# Editing a minibinder against an Rrf2 family regulator

The surface this binder covered was mostly helical: a long stretch of hydrophobic side chains, with arginines and aspartates toward either end. It belonged to an Rrf2 family protein from Eggerthellaceae, a putative transcriptional regulator.

Target sequence: MELTRRCDYACRILRSAYRHRDRFVSVAEISEEEEIPYAFARTIQHDLVQAGYVRTVRGAHGGLQLAIDLSQVTVLDVLHALQGEVTVSACAADPQSCSKSEGCRFNQLWQVADKMLNTLFDSVTLSDMFESTSSNIPASTIEAADEAVRTSLDELLDGRAPTSCAVTCN

The 64-residue minibinder met it with two helices joined by a short loop.

Starting design: PPPTPEQEEILAMIRSLEAWLEKNIEEISGPFGDLLSAILRLVKRRKEEIKQRFREENEAAANQ

Modelled complex:
């Protein structure tokens, strides 16, 4: 939950910097334009500076500006920059699965979800996301996402066969 | 014909993924939220296709 909101706010900060990419824009301006609480905007800005995505200049005419080409930055890259490690959910990160057979089925679901989400997040560049008109996501990104969803859920269907348990399940 | 117990288990796992996505979408409205919402729509669409595939498989089995 908190990670998702931080990623969303980070994308809004980068969107504002992308829109004004030939100048510095203040964190106060970004906070107002993108409706981000100022304290969060400052914290996330520091994370983005540490990752090398923006640079800052002090002073009355200062602010932040993009330091990298956003056609080379994916959503997954932003997630890594904010947290260092990507965790799908608290339940998925906790290895207290049930019995081996039932634990394998839960593990299969969350492995499929993790693979799907990482593939999708790595397929969407920020420049594509910010240049799309409208309704959400560029058509090419939707096609890639649809293929990733299909492939991942079909793996769940095929994974129902107990190929890995043929030897040692007692 | 209704889904087999094994097929129903697969559908239940997909519903758990939907629930996880819905929970993460509830409190966000920016570009990342839009991406998660698009993913959820695609998961829901594929789930319905899988349900239809299961119905067709079960009808074929019943006819043999």
């Amino acid at each position: 939950m908190e990670l998702t909101r931080r990623c969303d706010y980070a994308c809004r900060i980068l969107r504002s910097a992308y829109r004004h990419r030939d100048r510095f824009v203040s964190v106060a301006e970004i906070s107002e334009e993108e409706e981000i609480p100022y304290a969060f905007a400052r914290t996330i800005q520091h994370d983005l500076v540490q990752a090398g995505y923006v640079r800052t200049v002090r002073g009355a005419h200062g602010g932040l500006q993009l330091a990298i080409d956003l056609s080379q930055v994916t959503v997954l890259d932003v997630l890594h920059a904010l947290q260092g490690e990507v965790t799908v959910s608290a339940c998925a990160a906790d290895p207290q699965s049930c019995s081996k057979s039932e634990g394998c089925r839960f593990n299969q679901l969350w492995q499929v979800a993790d693979k799907m989400l990482n593939t999708l997040f790595d397929s969407v560049t920020l420049s594509d996301m910010f240049e799309s008109t409208s309704s959400n996501i560029p058509a090419s990104t939707i096609e890639a996402a649809d293929e990733a969803v299909r492939t991942s859920l079909d793996e769940l269907l095929d994974g129902r066969a107990p190929t890995s348990c043929a030897v040692t399940c007692n | 014909p209704p889904p087999t117990p094994e097929q129903e288990e697969i559908l239940a796992m997909i519903r758990s993924l939907e629930a996880w996505l819905e929970k993460n979408i509830e409190e966000i409205s920016g570009p990342f939220g839009d991406l998660l919402s698009a993913i959820l729509r695609l998961v829901k669409r594929r789930k319905e296709e899988i349900k239809q595939r299961f119905r067709e498989e079960n009808e074929a089995a019943a006819n043999q």

Every complex described here was modelled, so the structures and binding outcomes are predictions, not measurements. Each mutant was made from the best design so far and compared with it. All edits were in the binder.

## P31I

Binder Pro31, at the start of helix 2, lay against target Cys11, Arg15 and Met129. With isoleucine there, predicted affinity was about the same, and the starting design stayed. Ile31 exchanged target Arg15 for Phe130, while nearby backbone hydrogen bonds to target Asp8 were lost. Gains and losses may have cancelled.

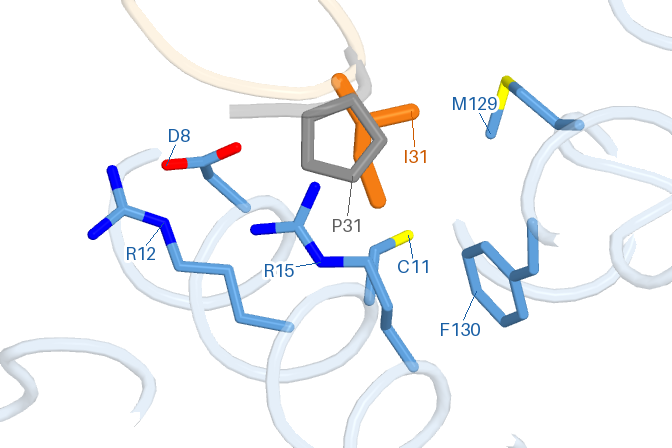
P31I near target Cys11, Arg15, Met129 and Phe130, with the old side chain gray, the new one orange and target residues blue. Only one of the repeated predictions is pictured each time, with dashes for its possible hydrogen bonds; the text follows the consensus of the predictions, so the two can differ.

## W20Q + G30K + R46Q

Binder Trp20 touched target Val88, Trp110 and Leu117, Gly30 hydrogen-bonded through its backbone to target Asp8, and Arg46 formed a salt bridge with target Asp154. Predicted affinity was far lower for this mutant, which could not be placed reliably on the target. Disturbing three separate regions may have been too much.

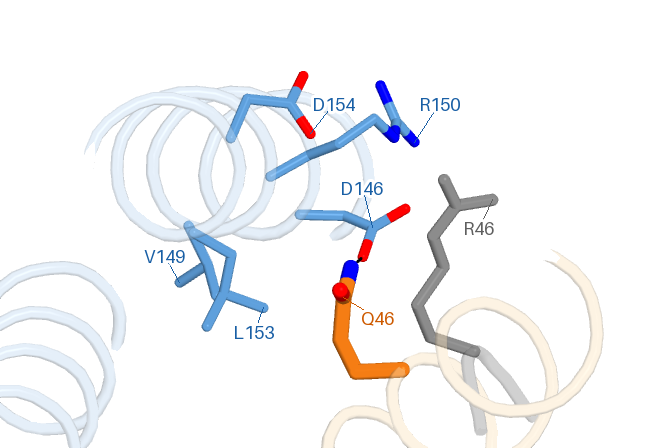
R46Q beside target Arg150, Leu153 and Asp154.

## F32Y + L36M + I39S

Binder Phe32 sat among target Thr4, Cys7, Asp8, Val75 and Phe121. Further along helix 2, Leu36 met target Phe121, and Ile39 met target Leu117 and Leu120. The modelled interface deteriorated. Tyrosine and methionine kept the same neighbours, but serine touched only target Met116. A small polar residue probably covered this hydrophobic patch poorly, though its effect was not isolated.

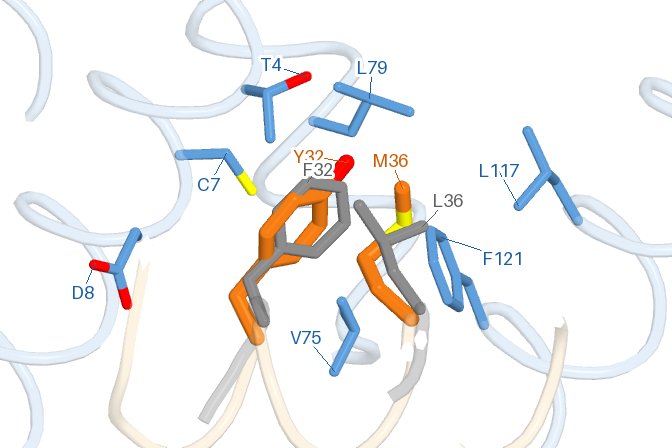
F32Y and L36M among target Cys7, Asp8, Val75 and Phe121.

## L36E

Binder Leu36, resting on target Phe121, became glutamate. Predicted affinity was lower. The new side chain only grazed target Thr4 and Phe121, suggesting that a charge, which is costly to remove from water, did not suit this aromatic neighbour.

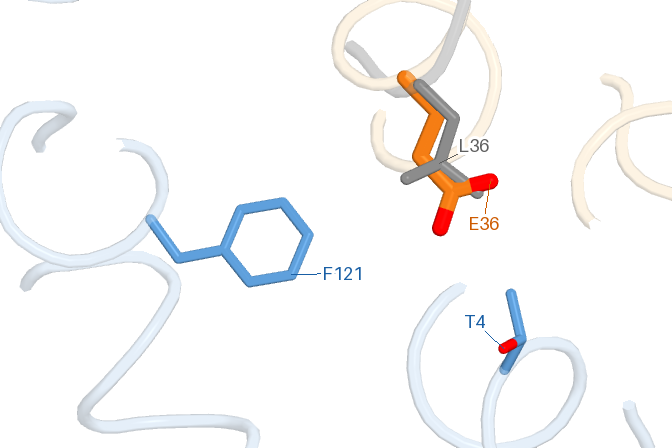
L36E beside target Thr4 and Phe121.

## I10L + S16A + L35I

Binder Ile10 touched target Leu157, Ser16 skimmed target Leu109 and Trp110, and Leu35 nestled among target Val75, Phe121, Val124 and Ile137. Together, the edits made the modelled interface deteriorate. Leu10 added target Leu156 and Ala16 remained peripheral, but Ile35 reached only target Leu120 and Phe121. Branching closer to the backbone may have spoiled its fit.

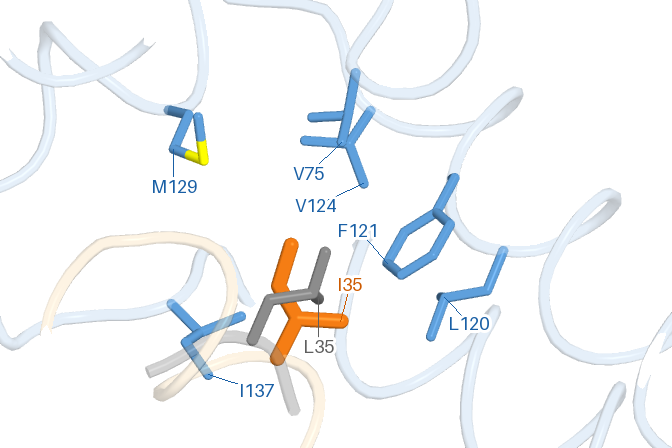
L35I among target Val75, Leu120, Phe121, Val124 and Ile137.

## V43Y

Binder Val43, midway along helix 2, contacted target Met116 and Val149. With tyrosine, the modelled interface improved, and this became the best design so far. The ring kept both partners, while binder Met13 gained target Ala113 and Met116, and binder Ile14 gained target Leu153. The benefit may have been indirect, through the seating of helix 1.

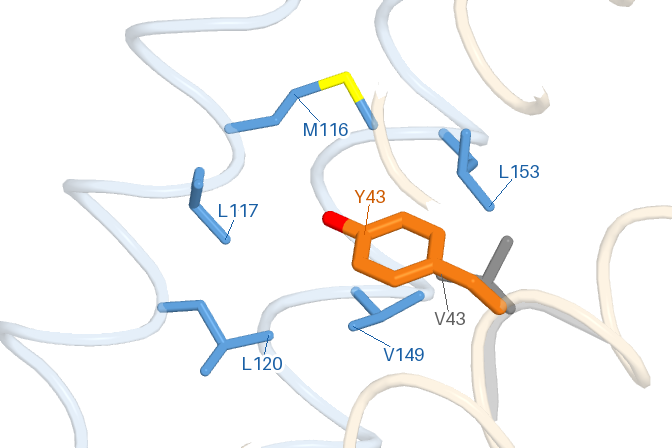
V43Y near target Met116, Val149 and Leu153.

## P31L

Binder Pro31, now against target Cys11, Arg15 and Phe130, became leucine. Predicted affinity was much lower. Leu31 traded target Cys11 for Met129, and helix 1 lost contacts with target Met116, Leu117 and Leu153. Leucine's shape may have shifted the binder, although the contacts did not explain so large a drop.

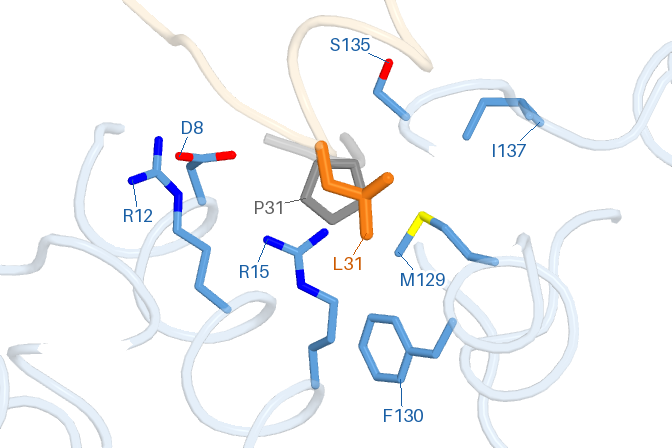
P31L near target Arg15, Met129 and Phe130.

## E6D + M13L + R45L

Binder Glu6 had no consistent partner, Met13 lay across target Leu109, Ala113 and Met116, and Arg45 paired with target Asp146. The modelled interface deteriorated. Asp6 gained salt bridges to target Arg105 and Arg160, but Leu13 left target Ala113 and Met116 for Trp110 and Leu156, and Leu45 made no lasting contact. The new charge pairs apparently could not compensate.

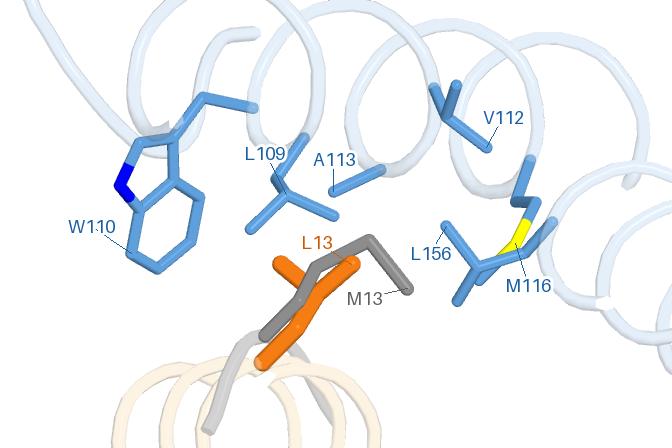
M13L among target Leu109, Trp110, Ala113, Met116 and Leu156.

## E9A + F32A + L35A

Binder Glu9 paired with target Arg105, Phe32 filled the pocket by target Val75 and Phe121, and Leu35 touched target Val124 and Met129. The triple alanine mutant had far lower predicted affinity, and no dependable bound arrangement emerged. Removing two neighbouring hydrophobic side chains was a plausible cause, alongside the missing charge.

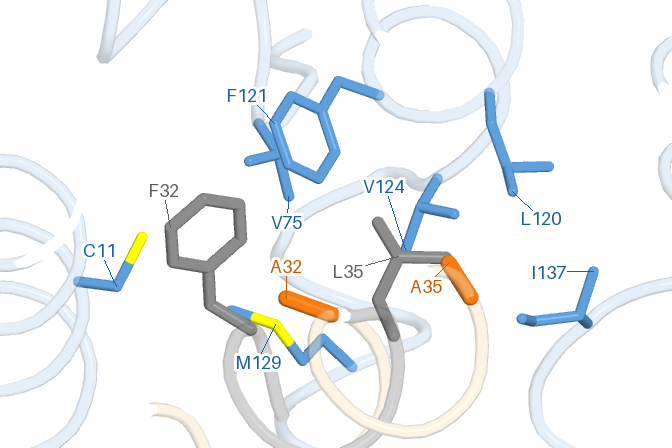
F32A and L35A near target Val75, Phe121, Val124 and Met129.

## E9Y + N24W + I50Y

Binder Glu9 formed its salt bridge with target Arg105, Asn24 hydrogen-bonded to target Thr4, and Ile50 met target Leu153 and Leu157. With aromatics at all three, the modelled interface deteriorated sharply. Tyr9 moved to target Phe106 and Leu109, Trp24 moved to target Glu2 and Leu3, and Tyr50 added a hydrogen bond to target Asp154. The extra bulk may have displaced binder Trp20, which lost contacts.

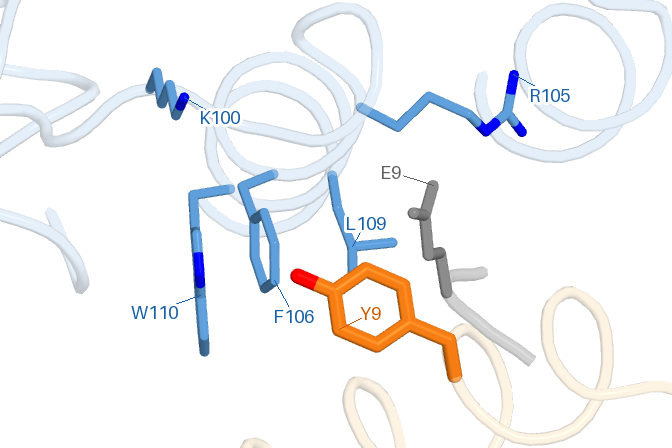
E9Y beside target Arg105, Phe106 and Leu109.

## L17F

Binder Leu17, in helix 1, touched target Ala113 and Leu117. Phenylalanine gave lower predicted affinity. Its ring added target Val88, Trp110 and Met116, but binder Met13 lost target Ala113 and Met116, and binder Trp20 lost target Phe121. In this setting, the ring seemed to gain at its neighbours' expense.

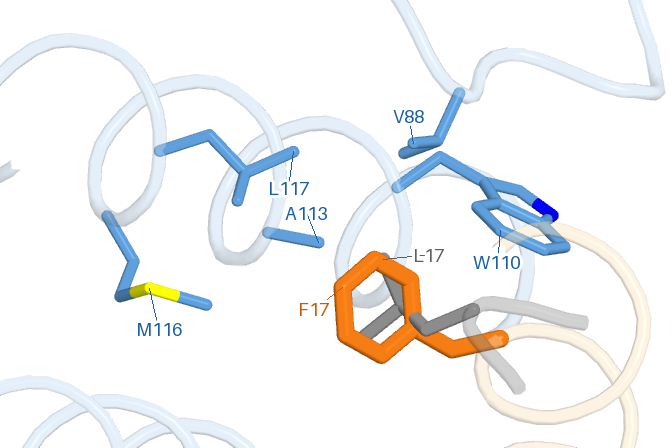
L17F among target Val88, Trp110, Ala113, Met116 and Leu117.

## S16W + L35V + Y43W

Binder Ser16 contacted target Trp110, Leu35 met target Val124 and Met129, and Tyr43 spanned target Met116 and Val149. The modelled interface deteriorated. Trp16 added target Val88, Val35 shifted to target Phe121 and Ile137, and Trp43 kept only target Met116. Either the shorter valine or the larger rings could have disturbed the fit.

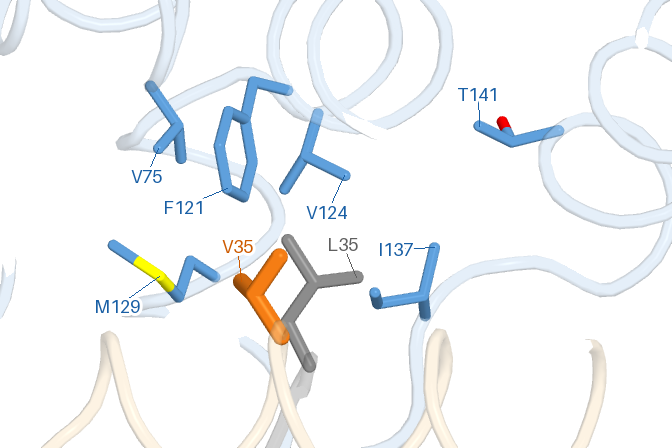
L35V among target Phe121, Val124, Met129 and Ile137.

## L17F + F32I + I39L

Binder Leu17 touched target Ala113 and Leu117, Phe32 occupied its pocket beside target Asp8, and Ile39 met target Leu120 and Phe121. Predicted affinity was higher, and all three edits were carried forward. Phe17 added target Trp110 and Met116, and Leu39 held target Leu120. Ile32 touched target Cys11 and Phe121, with a backbone hydrogen bond to target Asp8. Since L17F alone had hurt, the helix 2 edits may have accommodated the ring or outweighed its cost.

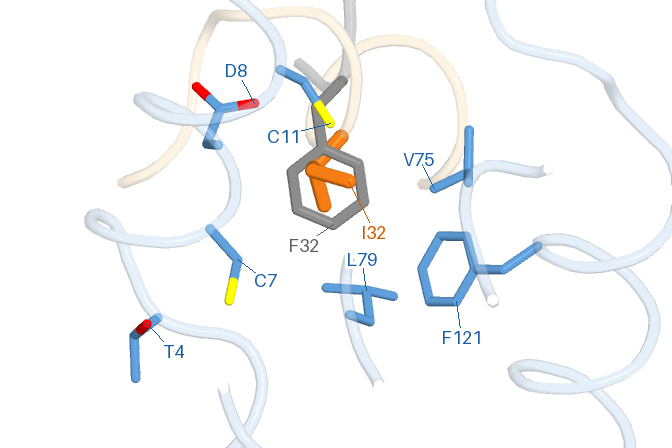
F32I among target Asp8, Cys11, Val75 and Phe121.

## P31I beside Ile32

Binder Pro31 again lay against target Cys11, Arg15 and Met129. Isoleucine left predicted affinity essentially unchanged and was not kept. It traded target Arg15 for Phe130 and made a backbone hydrogen bond to target Asp8, plausibly through the amide hydrogen that proline lacks. Binder Ile32 lost target Cys11, perhaps offsetting this.

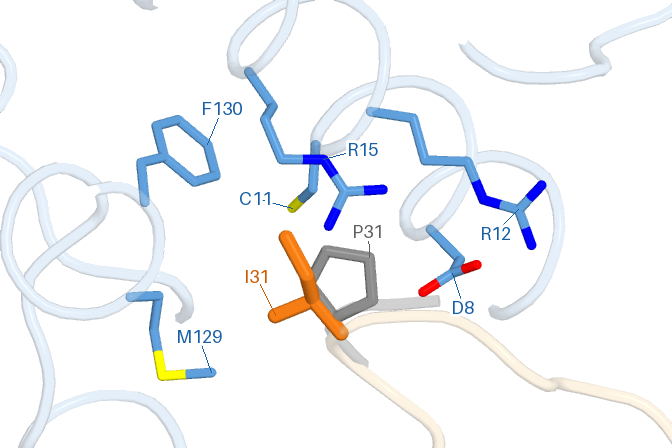
P31I near target Asp8, Cys11, Met129 and Phe130.

## S29G

Ser29, in the binder's loop, hydrogen-bonded to target Arg12. With glycine, the modelled interface held level, and the best design so far stayed. Gly29 merely brushed target Asp8 and Arg12, while binder Pro31 picked up that arginine. The serine's hydrogen bond appeared dispensable.

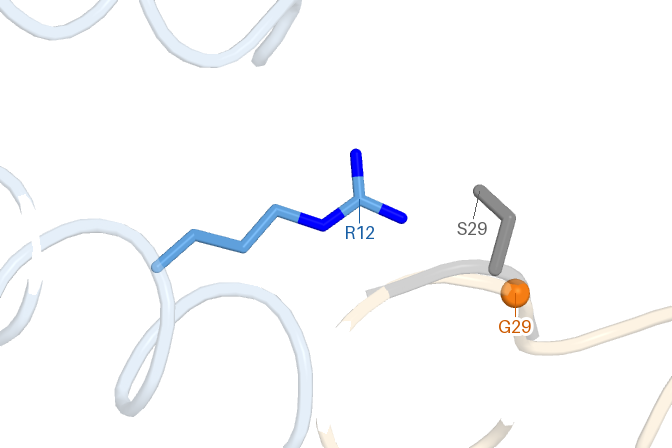
S29G beside target Arg12.

## I32W

Binder Ile32, touching target Asp8, Cys11 and Phe121, became tryptophan. Predicted affinity was far lower. The ring also reached target Val75 and Leu79, but the backbone hydrogen bond to target Asp8 disappeared. Tryptophan was probably too large to let this end of the helix settle.

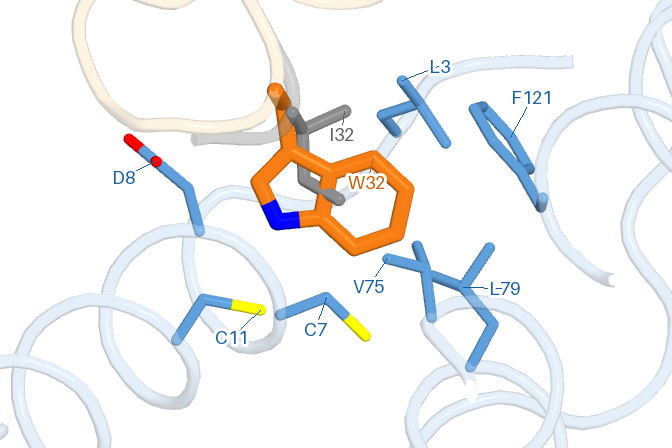
I32W among target Asp8, Cys11, Val75, Leu79 and Phe121.

## S29G + P31I + Y43V

Binder Ser29 bonded to target Arg12, Pro31 met target Cys11, Arg15 and Met129, and Tyr43 touched target Met116 and Leu153. The modelled interface improved, making this the best design so far. Gly29 made little contact, Ile31 lay along target Cys11, Arg12 and Arg15 with a backbone hydrogen bond to Asp8, and Val43 met target Val149. The first two edits had each been neutral. Perhaps a flexible loop helped isoleucine settle, or tyrosine had stopped being useful once its surroundings changed.

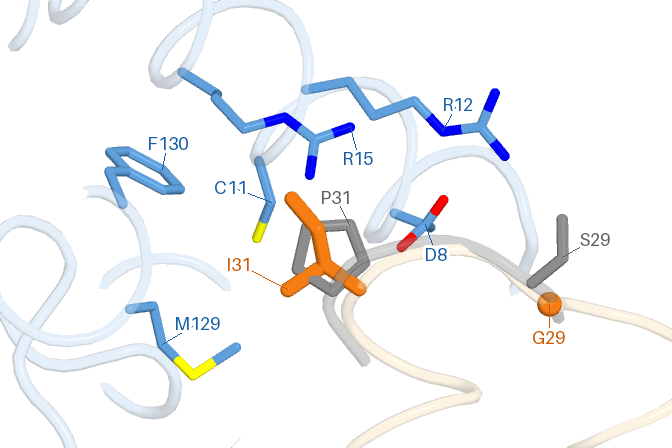
P31I and S29G near target Asp8, Cys11, Arg12 and Arg15.

## L36Y + L39Q + E49R

Binder Leu36 touched target Leu3 and Phe121, Leu39 met target Leu117 and Leu120, and Glu49 paired with target Arg150. Predicted affinity was lower. Tyr36 contacted target Thr4, Leu117 and Phe121, Gln39 stayed against both target leucines, and Arg49 found no stable partner. A polar amide in a hydrophobic patch and a lost salt bridge were both likely costs.

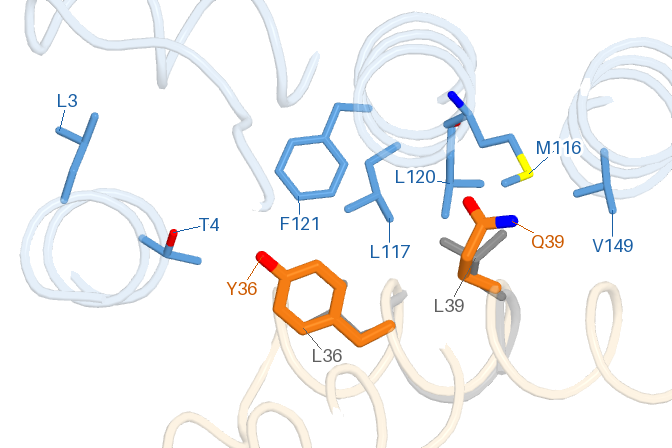
L39Q and L36Y near target Leu3, Leu117, Leu120 and Phe121.

## What this target wants from a binder

The best design overall carried L17F + S29G + P31I + F32I + I39L, with position 43 back at valine. Its predicted affinity was far higher than the starting design's, and its interface was modelled with confidence.

Final design: PPPTPEQEEILAMIRSFEAWLEKNIEEIGGIIGDLLSALLRLVKRRKEEIKQRFREENEAAANQ

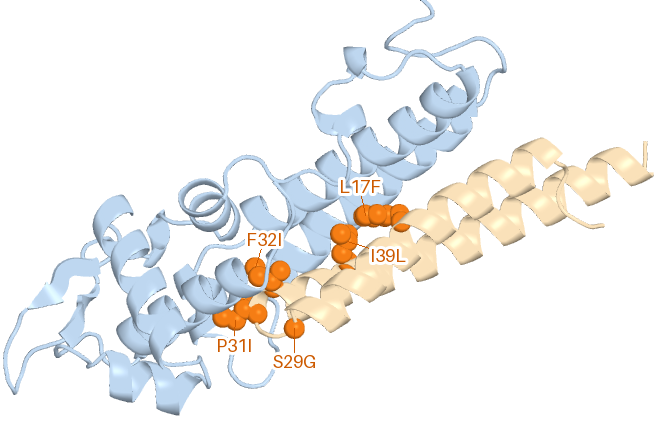
The whole final complex, with the target pale blue, the binder pale orange and side chains that differ from the start as orange spheres.

The predictions favored a row of medium-sized aliphatic side chains on binder helix 2. Ile32, Leu35, Leu36 and Leu39 covered the patch around target Leu117, Leu120 and Phe121, while the backbone at binder positions 31 and 32 hydrogen-bonded to target Asp8. On helix 1, binder Met13, Phe17 and Trp20 supplied larger hydrophobic groups along target Leu109 to Leu117. Complementary charges lined the edges, with binder Glu9, Arg45, Arg46, Glu49 and Glu57 pairing with target Arg105, Asp146, Asp154, Arg150 and Arg160, respectively.

Among single binder edits, the predictions disfavored leucine at 31, tryptophan at 32 and glutamate at 36. Mutants with a polar residue at 39 or a replacement for Leu35 also fared worse, though always alongside other edits. Phenylalanine at 17, isoleucine at 31 and the choice at 43 were best judged together with their neighbours, since a side chain that touched more of the target did not necessarily raise predicted affinity.